# Shaping a minibinder's interface with a bacterial protein

The target is a probable Fe(2+)-trafficking protein from Acidovorax ebreus. Its binding site combines helical surfaces with two loops, one rich in aromatic residues and proline. The binder is a 90-residue helical miniprotein.

Target sequence: MARTVHCIKLGKEAEGLDFAPYPGDLGKRIYDNVSKQAWADWIKHQTMLVNENRLNLADARARQYLARQMENHFFGSGADAAAGYVPPSA

Starting binder: DELMNYVEKIVGTEDKEIMLKYFREEMIVLKRLVREALEEEDKEKKEEKKEELLFFAFLFMGLFDLHFEGSPEHKNMMRQFDSLIKILEN

Modelled complex:
Amino acid sequence: MARTVHCIKLGKEAEGLDFAPYPGDLGKRIYDNVSKQAWADWIKHQTMLVNENRLNLADARARQYLARQMENHFFGSGADAAAGYVPPSA
Amino acid sequence: DELMNYVEKIVGTEDKEIMLKYFREEMIVLKRLVREALEEEDKEKKEEKKEELLFFAFLFMGLFDLHFEGSPEHKNMMRQFDSLIKILEN
């Protein structure tokens, strides 16, 4: 049987992830507090942010931007809409 | 690039057989790219490749777990993701 967490996004007990889905403390907080469903919804939103902002995922600043959006989404003020950051010029 | 195309395909499909096919294909691509990253002689490029691949490995692992928990493929695929993540974090 899968583990259960009190999902901070759903406000109820729900099926949790089988693993920490991100390295470090942020991943552990998500593992302890975020359900599979809430995580899947975030992944869809993150993909949208990447596409809308044309993020270069080889660029660490783009990954840091996404990490900040993720942390705010689950534990803070929420994630940006699709267009908030201008990537460096190529 | 290749990996992001698979993310879009996976998020955009409702057919689990097709989705599983995409996961199997991206796993092959991911393993090849990890091997290439480990063989990179430029230390800076190597670390950049590893960080990018780590991001994608976590992303694909989370999506796979969401859609294929309880499937016969689940345990083996999750172990493969975990193995790659450990290699990339070392």

All structures and outcomes here are computed, and none has been confirmed by experiment. Each mutant is made from the best design so far. Target residues are labelled as such, and all others belong to the binder.

## The charged edges

With alanine in place of Val11 and phenylalanine in place of Glu51, is predicted binding stronger or weaker than at the start?

Result: Weaker. Originally, Glu51 forms a salt bridge with target Arg63, and Val11 grazes target Thr47. The mutant cannot be placed reliably on the target, so loss of the charge pair is only a possible explanation.

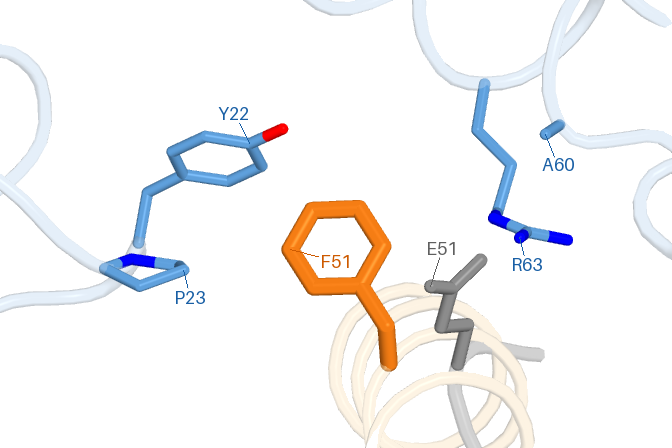
Phenylalanine (new, orange) in place of Glu51 (old, gray), with target residues including Tyr22 and Arg63 in blue. Here and below, any dashes link polar atoms that lie close in one sampled model; the text follows the consensus of the predictions, so the two can differ.

Is predicted binding preserved with phenylalanine in place of Leu66 and aspartate in place of Glu69?

Result: Yes, essentially. Either residue at 66 rests against target Ala40. Aspartate gives up a salt bridge to target Lys36 but also escapes the like charge of target Glu15, effects that may cancel. The starting design stays.

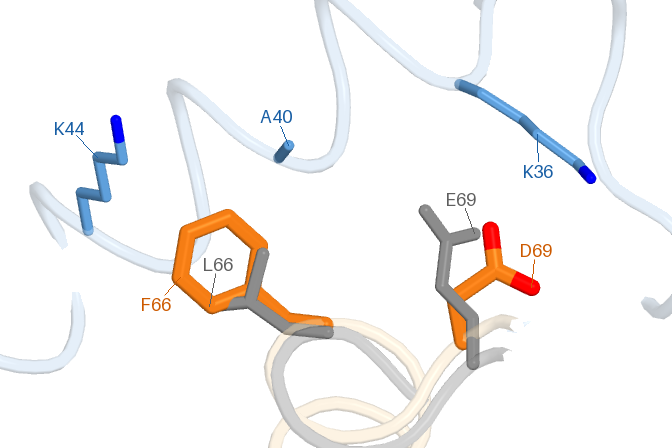
Aspartate in place of Glu69 and phenylalanine in place of Leu66, overlaid near target Lys36, Ala40 and Lys44.

## The aromatic loop and the neighbouring helix

How is the mutant with leucine in place of Phe58 expected to bind?

Result: About as well as the starting design, which is retained. Both side chains lie against target Pro21, Tyr22 and Pro23, suggesting that this patch accepts a nonpolar partner without a ring.

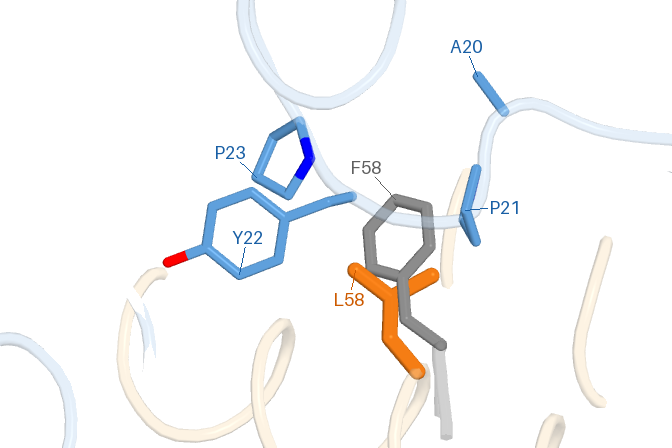
Leucine in place of Phe58, beside target Pro21, Tyr22 and Pro23.

Does threonine in place of Val11 make a stronger or weaker predicted binder?

Result: Stronger, and the change is kept. Threonine settles against target Thr47, which valine only brushes, and Leu66 gains contact with target Ile43. A similarly sized but more polar side chain may suit the target threonine better.

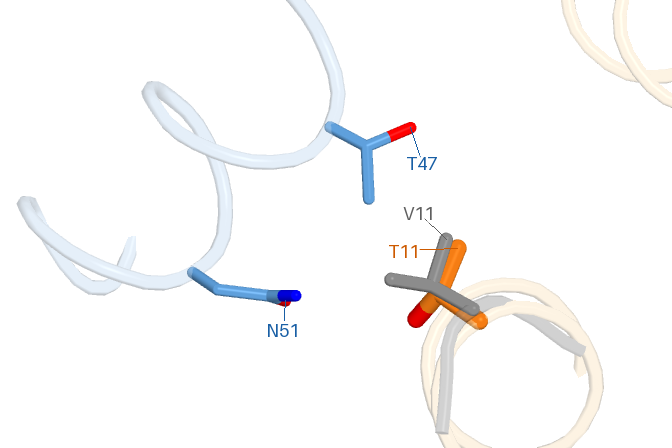
Threonine in place of Val11, overlaid near target Thr47 and Asn51.

Does modelled binding hold up with aspartate in place of Met61?

Result: No, it is reduced. Methionine lies against target Phe19, whereas aspartate finds no lasting contact. A short, charged group is probably a poor cover for that ring.

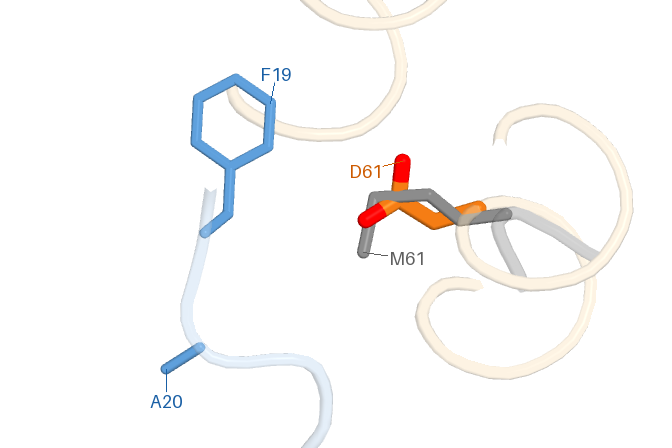
Aspartate in place of Met61, beside target Phe19 and Ala20.

## The middle of the binder's third helix

How does predicted binding respond to tyrosine in place of Phe58 and phenylalanine in place of Leu59?

Result: It is far tighter, and both changes carry forward. Tyr58 keeps the contacts with target Pro21, Tyr22 and Pro23. Leu59 only skims target Gln46 and Leu57, while Phe59 presses against both and reaches target Val50. Better filling of this space is a plausible cause, though neither change is tested alone.

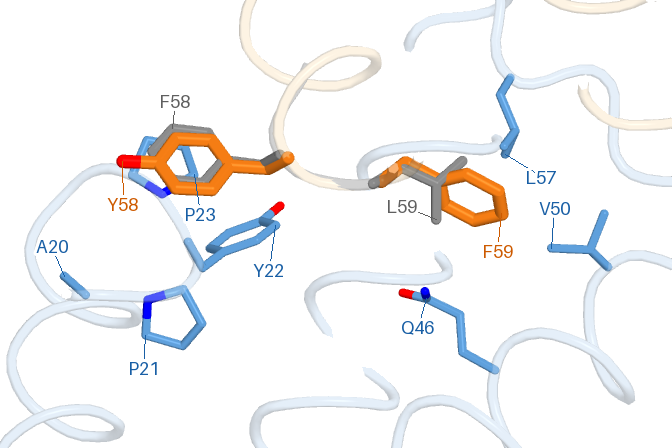
Tyrosine in place of Phe58 and phenylalanine in place of Leu59, with target Pro21, Tyr22, Gln46, Val50 and Leu57.

Is the mutant with tryptophan in place of Phe55 predicted to be stronger or weaker than the best design so far?

Result: Far weaker. Phe55 nestles among target Tyr22, Leu57, Arg63 and Leu66. Tryptophan adds a hydrogen bond to target Tyr22 but loses target Leu57, so its larger ring seems to fit the pocket poorly.

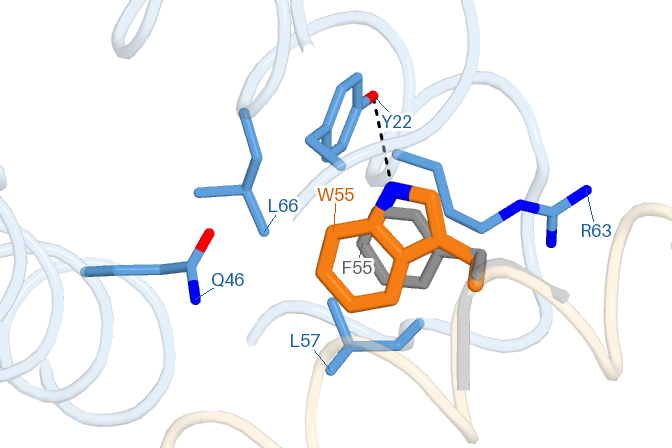
Tryptophan in place of Phe55, among target Tyr22, Leu57, Arg63 and Leu66.

Is computed binding maintained with leucine in place of Phe55 and histidine in place of Tyr58?

Result: No, it falls sharply. Leu55 retains target Tyr22 and Arg63 but loses target Leu57 and Leu66, and Asp1 parts from target Ala58. His58 keeps the loop contacts and adds hydrogen bonds to the backbone of target Pro21 and Tyr22. An underfilled pocket at 55 may outweigh those bonds, but either change could be responsible.

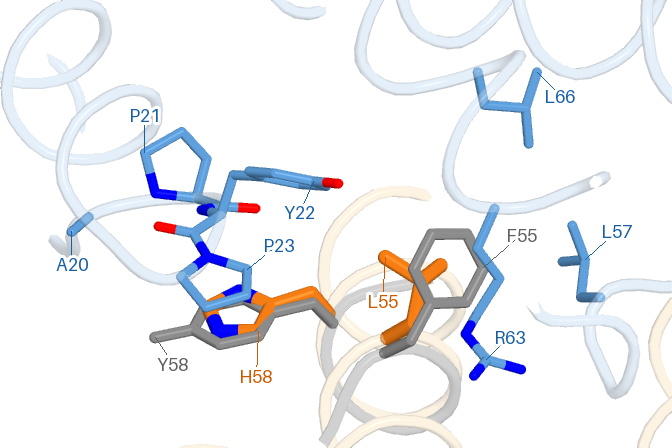
Histidine in place of Tyr58 and leucine in place of Phe55, with target Pro21, Tyr22, Leu57 and Arg63.

How does the mutant with arginine in place of Tyr58 compare in predicted binding?

Result: It binds more weakly. Of tyrosine's three partners, arginine keeps only target Pro23. Leu54, Phe55 and Met78 also lose contacts with the same loop, which apparently prefers an uncharged, largely nonpolar surface.

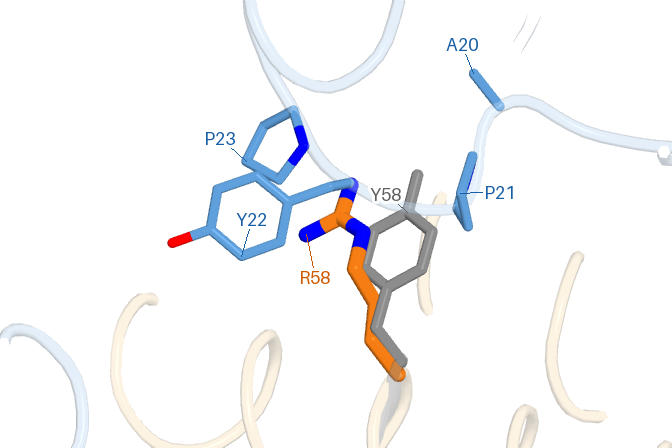
Arginine in place of Tyr58, beside target Pro21, Tyr22 and Pro23.

Do isoleucine in place of Asp1 and methionine in place of Phe59 strengthen or weaken modelled binding?

Result: They weaken it greatly. Met59 holds target Leu57 but gives up target Gln46 and Val50, while position 1 and Phe56 both lose target Ala58. A flexible chain may fill the space less well than a ring, although the two changes cannot be separated.

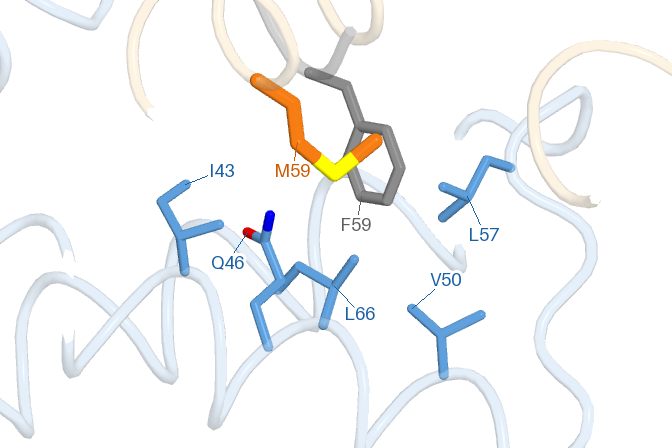
Methionine in place of Phe59, near target Gln46, Val50 and Leu57.

## Around the central patch

Is predicted binding preserved with glutamine in place of Leu63 and leucine in place of Asp82?

Result: Preserved and improved, so both changes are kept. Leu63 hardly reaches target Ile43 and Thr47, whereas Gln63 forms a hydrogen bond with that threonine. Asp82 has no consistent partner, whereas Leu82 joins Met61 and Met78 around target Phe19. Either new contact could contribute.

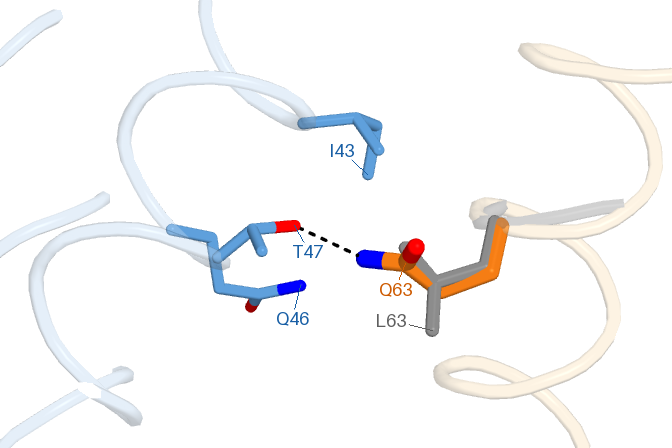
Glutamine in place of Leu63, near target Ile43, Gln46 and Thr47.

How is the mutant with serine in place of Asp42 expected to bind?

Result: Much like the best design so far. Neither residue at this loop position makes steady contact with the target, and the change is not kept.

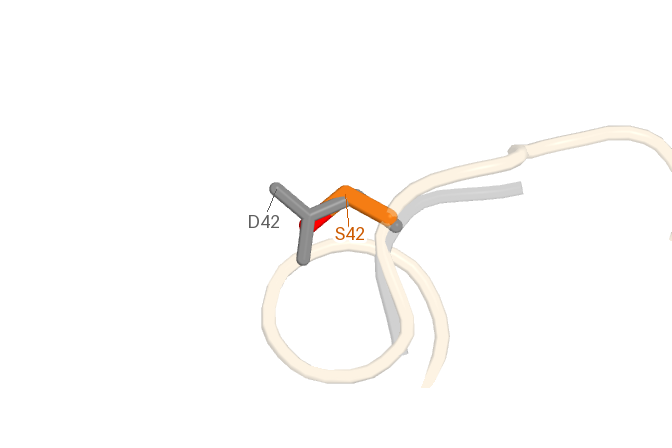
Serine in place of Asp42, with no target residue near enough to show.

With aspartate in place of Glu52 and phenylalanine in place of Gly62, is computed binding stronger or weaker?

Result: Far weaker. Glu52 leans on target Ala58 and Arg63, while Asp52 forms a salt bridge with the arginine. Gly62 scarcely meets target Ile43, while Phe62 contacts target Phe19, Pro21, Trp39 and Ile43. However, Tyr58, Leu66 and Met78 lose target Tyr22, Ala40 and Phe19, respectively. The added ring may wedge the surfaces apart, though it is not tested alone.

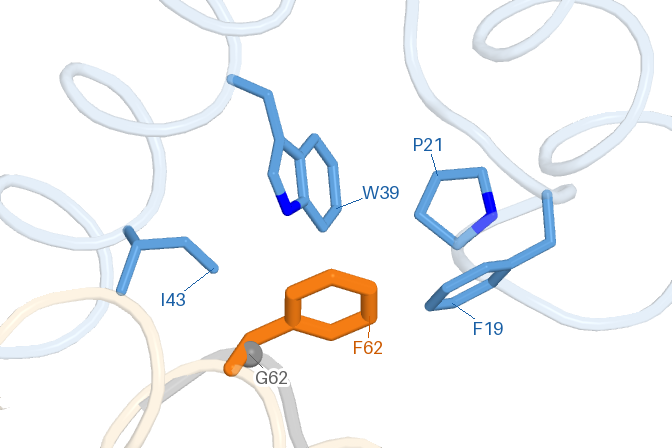
Phenylalanine in place of Gly62, among target Phe19, Pro21, Trp39 and Ile43.

Does predicted binding hold up with alanine in place of Phe59 and phenylalanine in place of Leu66?

Result: No, it is greatly reduced. Alanine loses the ring's contacts with target Gln46 and Leu57, and Val7 also leaves that leucine. Position 66 still meets target Ala40, Ile43 and Lys44. Since Phe66 is tolerated in an earlier mutant, removing the ring at 59 is the likelier cause.

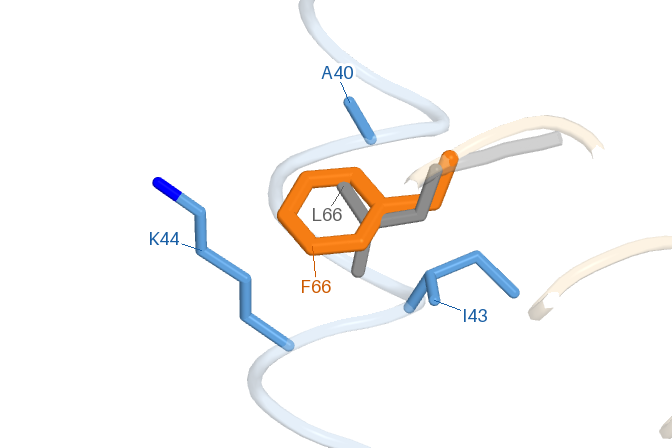
Phenylalanine in place of Leu66, beside target Ala40, Ile43 and Lys44.

How does modelled binding compare with asparagine in place of Glu8 and leucine in place of Gln63?

Result: It is about the same, and neither change is adopted. Position 8 has no regular partner either way. Leu63 gives up the hydrogen bond and only brushes target Ile43 and Thr47. This suggests that the bond is dispensable and that Leu82 supplies more of the earlier gain.

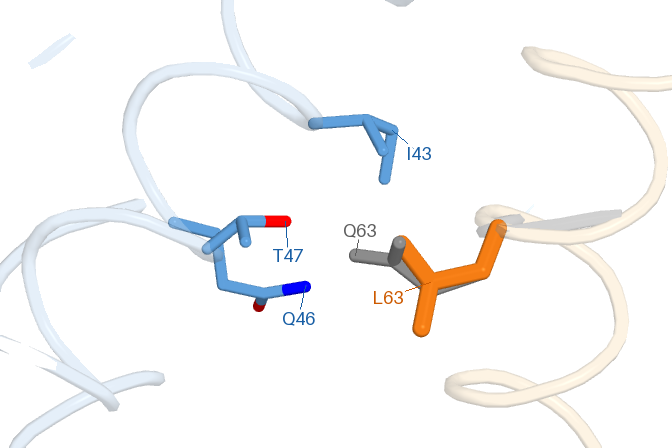
Leucine in place of Gln63, near target Ile43, Gln46 and Thr47.

## The target's Arg63 and aromatic loop

Do tyrosine in place of Glu51 and phenylalanine in place of Met61 give a stronger or weaker predicted binder?

Result: Far weaker. Tyr51 forfeits the salt bridge to target Arg63 and finds no stable substitute, while Phe61 still meets target Phe19. Both mutants lacking Glu51 fare worse, which points to the charge pair, but each carries a second change.

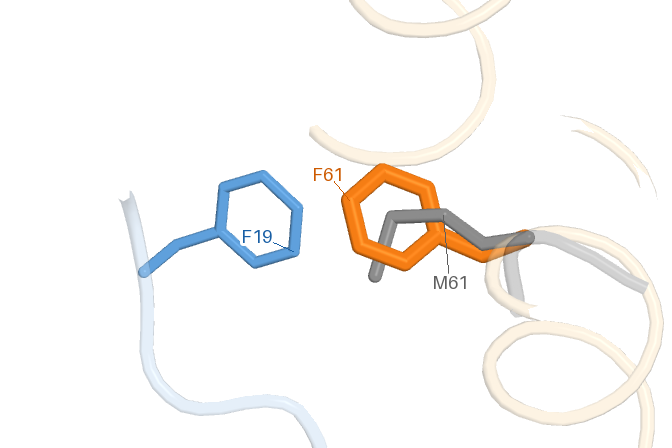
Phenylalanine in place of Met61, beside target Phe19.

Is computed binding preserved with methionine in place of Glu52?

Result: No, it is reduced. Both residues touch target Ala58 and Arg63, so the contacts do not explain the drop. A negative charge near the arginine may help.

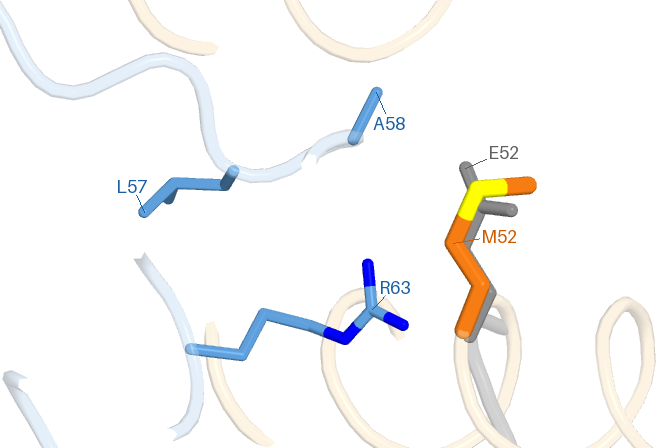
Methionine in place of Glu52, near target Leu57, Ala58 and Arg63.

How is the mutant with valine in place of Leu54 predicted to bind?

Result: On a par with the best design so far, which stays. Both residues rest against target Pro23, so the smaller nonpolar group seems sufficient.

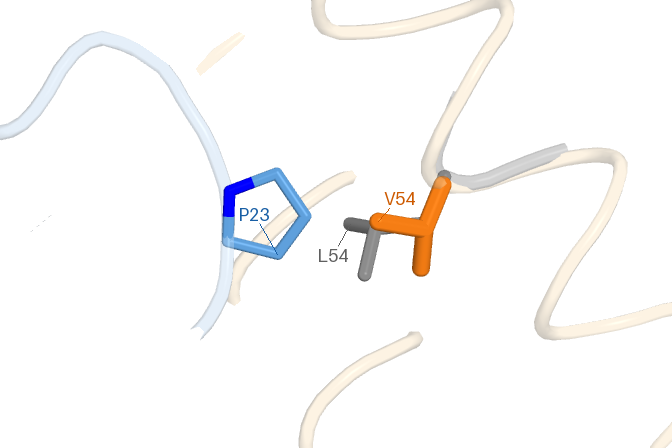
Valine in place of Leu54, beside target Pro23.

## The whole interface

The best design overall carries Thr11, Tyr58, Phe59, Gln63 and Leu82. It is predicted to bind far better than the start, and its interface is modelled with confidence.

Final binder: DELMNYVEKITGTEDKEIMLKYFREEMIVLKRLVREALEEEDKEKKEEKKEELLFFAYFFMGQFDLHFEGSPEHKNMMRQFLSLIKILEN

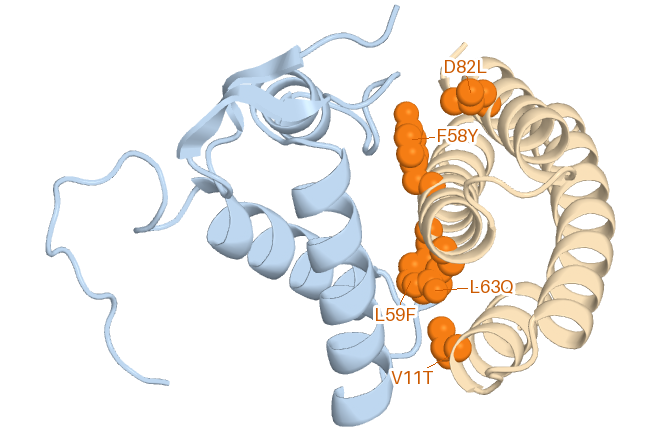
The final complex, with the target pale blue, the binder pale orange and side chains that differ from the start as orange spheres.

The predictions favor a largely nonpolar face on the binder's third helix. Phenylalanine suits both 55 and 59, around target Leu57. Tyrosine at 58 covers target Pro21 to Pro23, where phenylalanine and leucine also appear acceptable. Met61, Met78 and Leu82 give target Phe19 a hydrophobic surround. Toward the edges, the predictions favor threonine at 11 beside target Thr47 and glutamates at 51 and 52 near target Arg63, while positions 42, 54 and 63 allow some latitude.

They disfavor charged residues against the aromatic loop, as with Arg58 or Asp61, and tryptophan at 55. Less certainly, because the evidence comes from paired changes, they also disfavor smaller side chains at 55 or 59, loss of the acid at 51, and a bulky residue in place of Gly62.